# A nanobody against a pentapeptide repeat-containing protein

An aspartate set between a leucine and a phenylalanine marks this site, placing a negative charge in a loop rich in hydrophobic side chains. The target is a pentapeptide repeat-containing protein from Aurantimonadaceae, possibly a single domain of it, and the binder is a nanobody (VHH). All structures and outcomes here are computational predictions, not experimental measurements.

Target sequence: MNFNVRPLAEARPPHEFDFEGAVLRTLDFTGINFTSANLKRTDARKTIFARVNFRNADLTGADLRGADLTGARNLTIEQLQSAVIDETTRLPDYIDRSKLTLAAAG

Starting nanobody: QVKLEESGGGSVQAGGSLRLSCAASGHISSDYLMGWFRQVPGKEREGVARIDTEQDSTWYADSVRDRFTISQDNAKNTVYLQMNSLKLEDTAIYYCTLLDFGRGRGKTLEQVWGQGTQVTVSS

The predicted pose of the binder on its target:
Amino acid sequence: MNFNVRPLAEARPPHEFDFEGAVLRTLDFTGINFTSANLKRTDARKTIFARVNFRNADLTGADLRGADLTGARNLTIEQLQSAVIDETTRLPDYIDRSKLTLAAAG
Amino acid sequence: QVKLEESGGGSVQAGGSLRLSCAASGHISSDYLMGWFRQVPGKEREGVARIDTEQDSTWYADSVRDRFTISQDNAKNTVYLQMNSLKLEDTAIYYCTLLDFGRGRGKTLEQVWGQGTQVTVSS
Repeated sequence: MNFNVRPLAEARPPHEFDFEGAVLRTLDFTGINFTSANLKRTDARKTIFARVNFRNADLTGADLRGADLTGARNLTIEQLQSAVIDETTRLPDYIDRSKLTLAAAG
Repeated sequence: QVKLEESGGGSVQAGGSLRLSCAASGHISSDYLMGWFRQVPGKEREGVARIDTEQDSTWYADSVRDRFTISQDNAKNTVYLQMNSLKLEDTAIYYCTLLDFGRGRGKTLEQVWGQGTQVTVSS
């Protein structure tokens, strides 16, 4: 284990949130730590997730259309493919949008 | 139902300081997020500072980092925003917000907003 590279903010286990099925539309979660959060089947349309840490979060079936994920950390293609996204979903720079399947592309 | 009561706003010359307070009352779970947003009329609200009251972790907008400090008194369900080295561009209506994480499963979560308090910075 390499202690010299871990930020202090990540040294303690984060609070595990259970929001399955919750309605989060337009809420602002900027900067919150959602490590291991249960976000399955949330209605997160137009929700602000700027700079949120998504490490191991479960986004299966979450509706992220119009959501702002700019600067999100530890977000993976697999997480996004398990969710509902469209061209209005804002993604962090490291996500290659060409690897995502959008229902409207046909 | 949760209510937020802000105080501490006012007018100050550039370089000065103000301290905002926001007290939450009503039924609040142990898991909640409090913070401050600001809005210049005609523009969208922007986040200023946020605190996760359970983990005591903080976040700041880049424009206020190193000048503003958010803190809390958990016994009083109150957060404070210490604003130092104020600039003309800090002039805005400052809103306290609360998001109660409670039992979030299956629920419609709501962000509670205070009335807003005017901060005016002059040269």

Numbering is sequential along each chain, without an antibody scheme. The aspartate is target D28, and in the starting model it forms a salt bridge with binder R50 of CDR2. Binder L33 in CDR1, with L99, F101 and L109 in CDR3, covers a hydrophobic patch made of target F17, F19, L24, L27, F29 and I32. Binder residues 105 to 109 also make backbone hydrogen bonds to target D18, E20 and V23.

Each mutant is made from, and compared with, the working design, meaning the best one so far.

## R50Y/G106K/K107F

The calculation disfavors R50Y/G106K/K107F. In the starting design, binder R50 pairs with target D28, hydrogen-bonds to the backbone of D28 and T30, and lies against F29. In CDR3, G106 and K107 bond backbone to backbone with target E20 and V23. The mutant cannot be placed reliably on the target. Tyrosine cannot supply the salt bridge, but any of the three changes could be responsible.

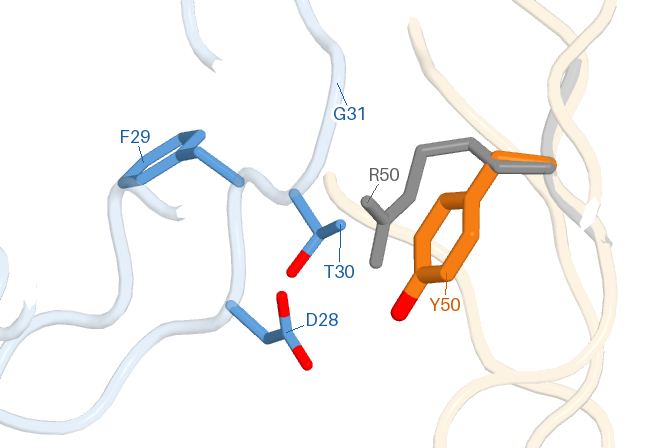
R50Y near target D28, F29, T30 and G31, with the mutant laid onto the earlier pose; the old side chain is gray, the new one orange and the target's residues blue. The close-ups each come from a single predicted structure, whose polar contacts are dashed; the text counts only contacts that most of the models share.

## L33K/E54R/G106H

L33K/E54R/G106H is disfavored, and its placement is uncertain. Before the changes, binder L33 contacts target I32, E54 hydrogen-bonds to target H15, and G106 bonds to the backbone of target E20. The mutant puts a charge at a hydrophobic contact, reverses another charge and adds a ring where there was no side chain. Each is a plausible cost, and they cannot be separated here.

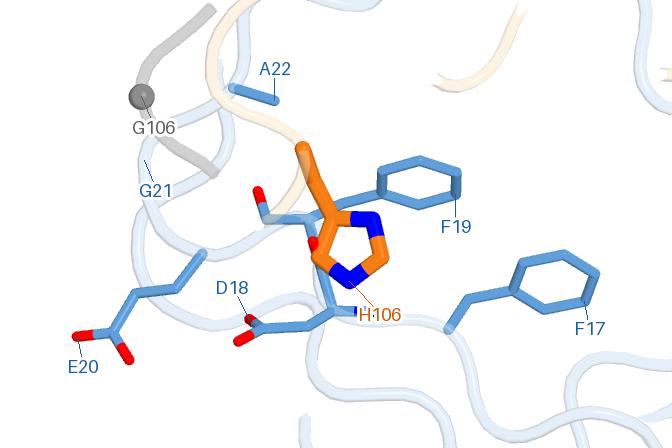
G106H laid onto the earlier pose, beside target residues F17 through A22.

## R50T

R50T on its own is disfavored and yields no dependable model of the complex. Threonine is short and neutral, so it probably cannot replace arginine's reach to the charge of target D28 and the backbone of D28 and T30. This result ties a penalty directly to binder position 50.

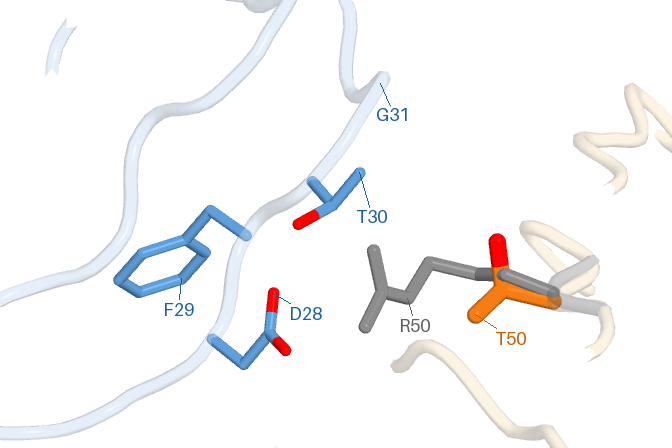
R50T laid onto the earlier pose, with target D28, F29, T30 and G31.

## R105S

The calculation goes against R105S. Binder R105 in CDR3 rests against target D18 and E20, forms salt bridges with both and makes a backbone hydrogen bond to D18. With serine, the binder's position becomes uncertain. Serine retains the backbone groups, so the likely loss is the long, positive side chain that complements this acidic stretch.

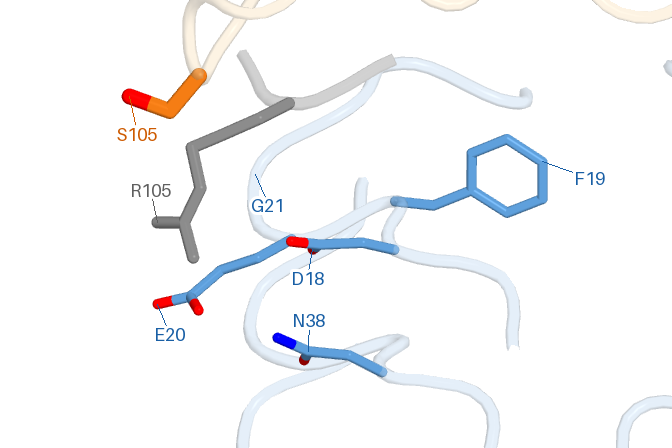
R105S with target D18, F19, E20, G21 and N38.

## L33F

L33F is favored by the calculation and becomes the working design. Leucine at this CDR1 position reaches only target I32, whereas phenylalanine keeps that contact and adds target F17. The larger, flat ring appears to span more of the hydrophobic patch and gives F17 an aromatic partner.

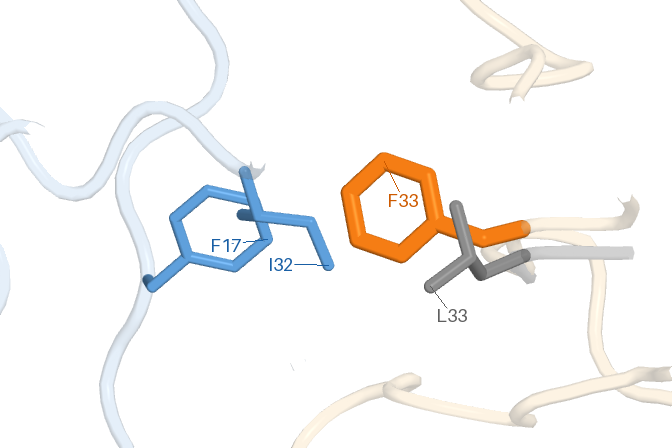
L33F with target F17 and I32.

## G102R

G102R is disfavored. Neither glycine nor arginine at this CDR3 position holds a steady contact with the target. The losses occur elsewhere: binder F33 leaves target F17, and binder R50 loses its hydrogen bond to the backbone of target D28. Glycine may permit a loop shape that supports those contacts.

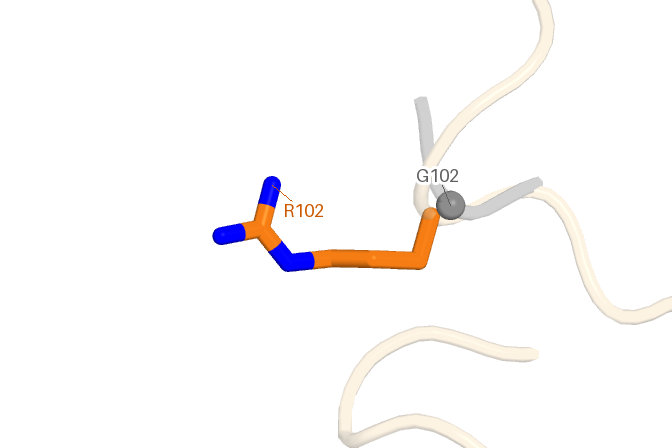
G102R, with no target residue near enough to be drawn.

## G104W

The calculation strongly disfavors G104W. Binder G104 only grazes target D18, F19 and A22, and the tryptophan mutant has no trustworthy placement. A lightly contacting glycine does not necessarily mark space to fill. The indole may crowd the target, or CDR3 may need glycine's backbone freedom here.

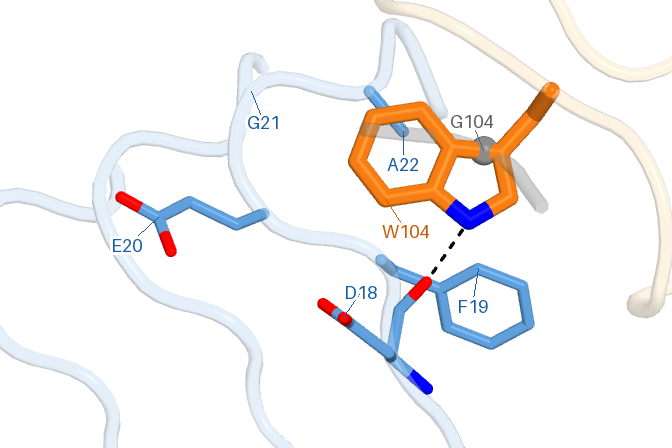
G104W beside target residues D18 through A22.

## E110S

E110S is favored and joins L33F in the working design. Glutamate and serine at this CDR3 position both just brush target L27, so the contacts do not explain the gain. Removing a negative charge near an acidic and hydrophobic surface may help.

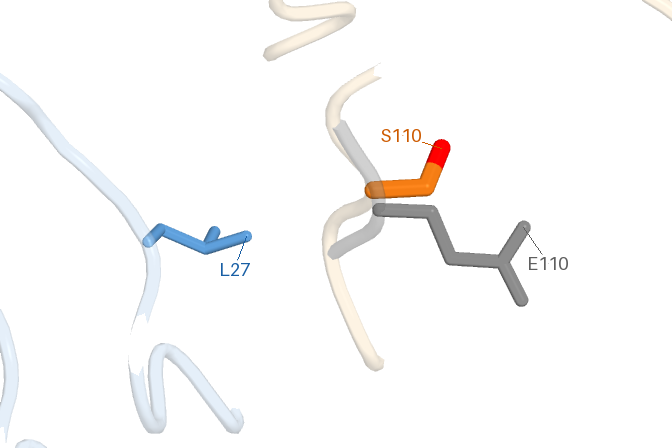
E110S with target L27.

## E54T/G106S/S110Y

The calculation is about neutral on E54T/G106S/S110Y, and the working design stays as it is. The binder shifts on the target. T54 lacks the hydrogen bond and side-chain contact that E54 makes with target H15, S106 lacks the backbone bond to target E20, and Y110 only skims target L27, as serine does.

Binder D52, Q55 and F101 also lose H15, while binder L109 gains target L27 and F29. Added hydrophobic contact may offset the losses.

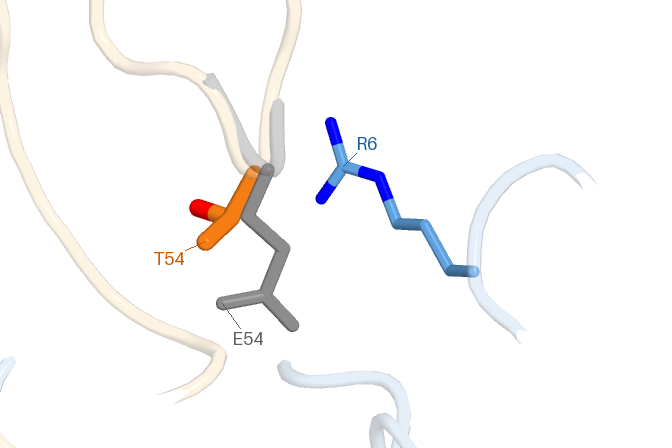
E54T near target R6, with the old binder laid onto the new pose.

## D52R

D52R is heavily disfavored. Binder D52 in CDR2 hydrogen-bonds to target H15. With arginine, the nanobody takes a different pose, in which R52 has only glancing contact with target D28, T30 and I32. A long, positive side chain close to binder R50 may be incompatible with the earlier arrangement.

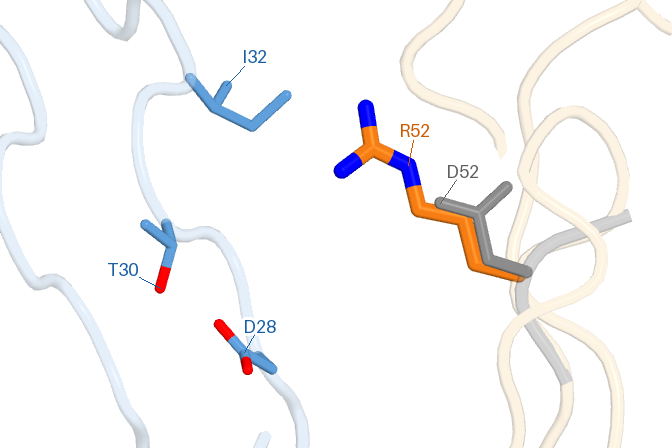
D52R near target D28, T30 and I32, with the old binder laid onto the new pose.

## L109M

The calculation disfavors L109M. Leucine at this CDR3 position contacts target F19 and L24 and bonds to the backbone of V23. Methionine keeps F19 and L24 and extends to L27 and F29, but the backbone bond disappears. Binder T108 also loses target V23, F101 loses target H15, and Q55 loses a hydrogen bond to the backbone of target P13. The longer side chain seems to gain its reach at the expense of the fit elsewhere.

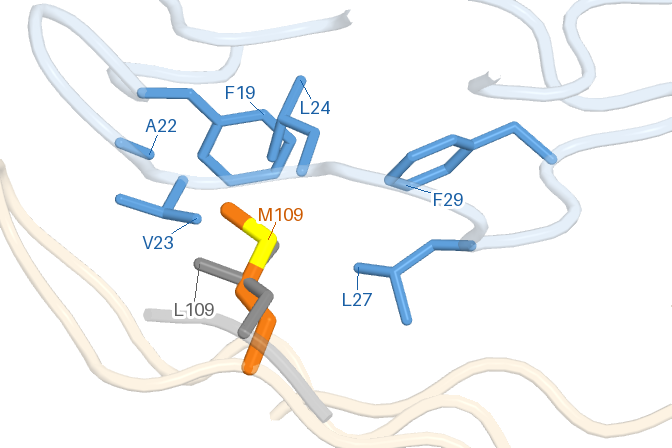
L109M among target F19, A22, V23, L24, L27 and F29.

## D31I

D31I is favored, and the change is carried forward. Aspartate at this CDR1 position scarcely meets target H15, while isoleucine sits against it. Binder F101 trades H15 for target F29, I32 and F34, and binder R105 gives up its backbone bond to target D18 and its close contact with E20. The gain plausibly comes from F101 settling into the hydrophobic patch, as well as from the isoleucine's own contact.

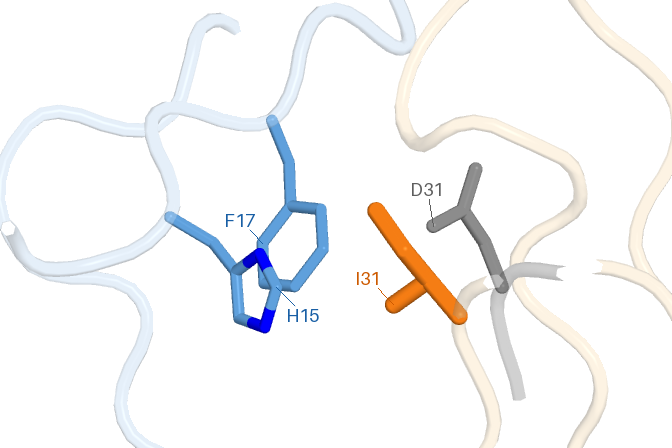
D31I with target H15 and F17.

## I31A/L99V/F101L

I31A/L99V/F101L is disfavored by the calculation. All three side chains shrink. Binder A31 loses target H15, V99 still reaches target F29, and L101 keeps target F17 and F19 but lets go of F29, I32 and F34.

Binder F33 picks up F29 and F34, and R105 regains its backbone bond to target D18. However, the salt bridge from binder E44 to target R90 is lost, along with hydrogen bonds from binder D52 to target H15 and Q55 to target P13. Thinner hydrophobic coverage is a likely cost, though no single change can be blamed.

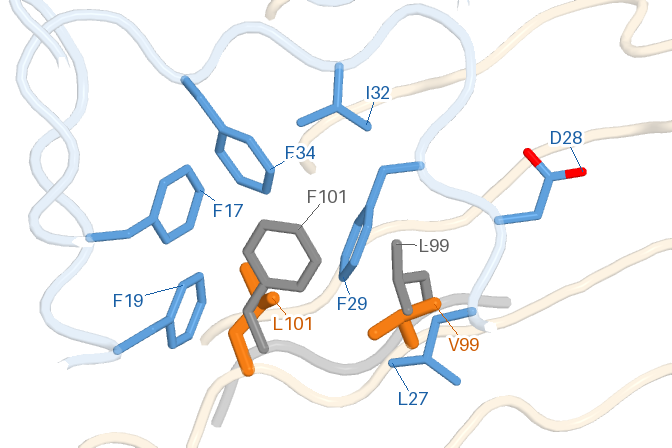
F101L and L99V with target F17, F19, L27, D28, F29, I32 and F34.

## S57Y

The calculation weighs against S57Y. Serine at this CDR2 position has no steady target contact. Tyrosine hydrogen-bonds to the backbone of target R12, and binder R105 gains a salt bridge with target E20. These added contacts leave the poorer outcome unexplained.

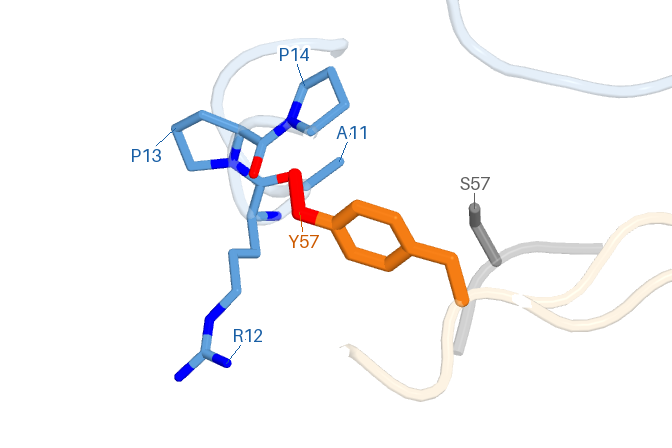
S57Y beside target A11, R12, P13 and P14.

## F33M

F33M is strongly disfavored. Methionine touches the same target residues as phenylalanine, F17 and I32. Binder L109 loses target L27, while R105 gains a backbone bond to target D18 and a close, salt-bridged contact with E20. The contacts alone do not account for so large a penalty. Since phenylalanine also outperforms leucine here, the breadth and rigidity of its ring probably matter.

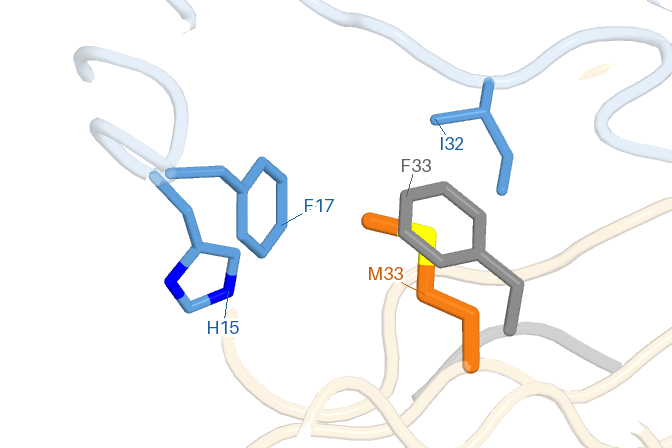
F33M with target H15, F17 and I32.

## D52N/S57Y/T108N

The calculation favors D52N/S57Y/T108N, which becomes the working design. Binder N52 drops the aspartate's hydrogen bond to target H15, and position 108 has no steady contact before or after. Y57, in place of a serine without steady contact, now hydrogen-bonds to the backbone of target G31 and lies against N33. Binder L99 gains target I32, and Q55 releases target P13 and H15.

S57Y alone reaches toward target R12 and is disfavored, so its effect depends on the accompanying changes. These may let CDR2 settle nearer target G31, but their separate contributions are unknown.

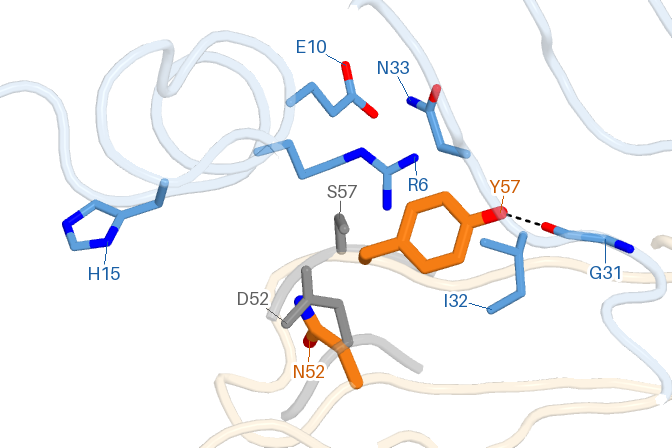
S57Y and D52N with target R6, E10, H15, G31, I32 and N33.

## The final design

The best design overall carries D31I/L33F/D52N/S57Y/T108N/E110S. The calculation favors it over the start by a wide margin and predicts its interface with confidence.

Final nanobody: QVKLEESGGGSVQAGGSLRLSCAASGHISSIYFMGWFRQVPGKEREGVARINTEQDYTWYADSVRDRFTISQDNAKNTVYLQMNSLKLEDTAIYYCTLLDFGRGRGKNLSQVWGQGTQVTVSS

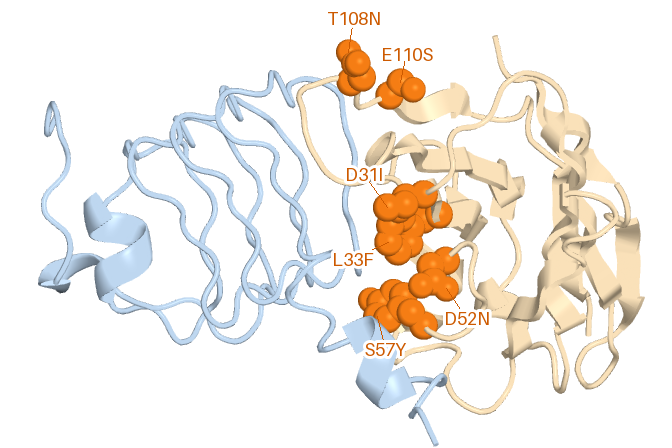
The whole final complex, with the target pale blue, the binder pale orange and side chains that differ from the start as orange spheres.

## What this target wants

The predictions favor broad hydrophobic coverage of target F17, F19, L24, L27, F29, I32 and F34. Binder F33 and F101 supply aromatic rings, and L99 and L109 complete the cover. The ring at 33 has the most direct support, and leucine is preferred to methionine at 109.

Around target D28 and T30, the models favor polar partners for both side chain and backbone. In the final complex, binder R50 hydrogen-bonds to the backbone of both residues, framework R45 supplies the salt bridge to D28, and Q111 also bonds to its backbone. Binder F37, W59 and Y57 line the stretch from target D28 to N33, with tyrosine favored only alongside N52 and N108. Farther out, binder E44 pairs with target R90, although it also sits near the like charge of D68.

Beside target D18, the predictions favor arginine at binder 105, flanked by glycines at 104 and 106 that bond to the D18 backbone. Isoleucine at 31 and serine at 110 are preferred to the original acidic residues, although neither holds a steady contact in the final model. Contacts with target H15 appear dispensable.

The calculations argue against swapping R50 or R105 for small neutral residues, putting bulky side chains at 102 or 104, placing arginine at 52, or giving up the ring at 33. They also caution against judging a change by added contacts alone, since its effect on the rest of the interface can matter as much.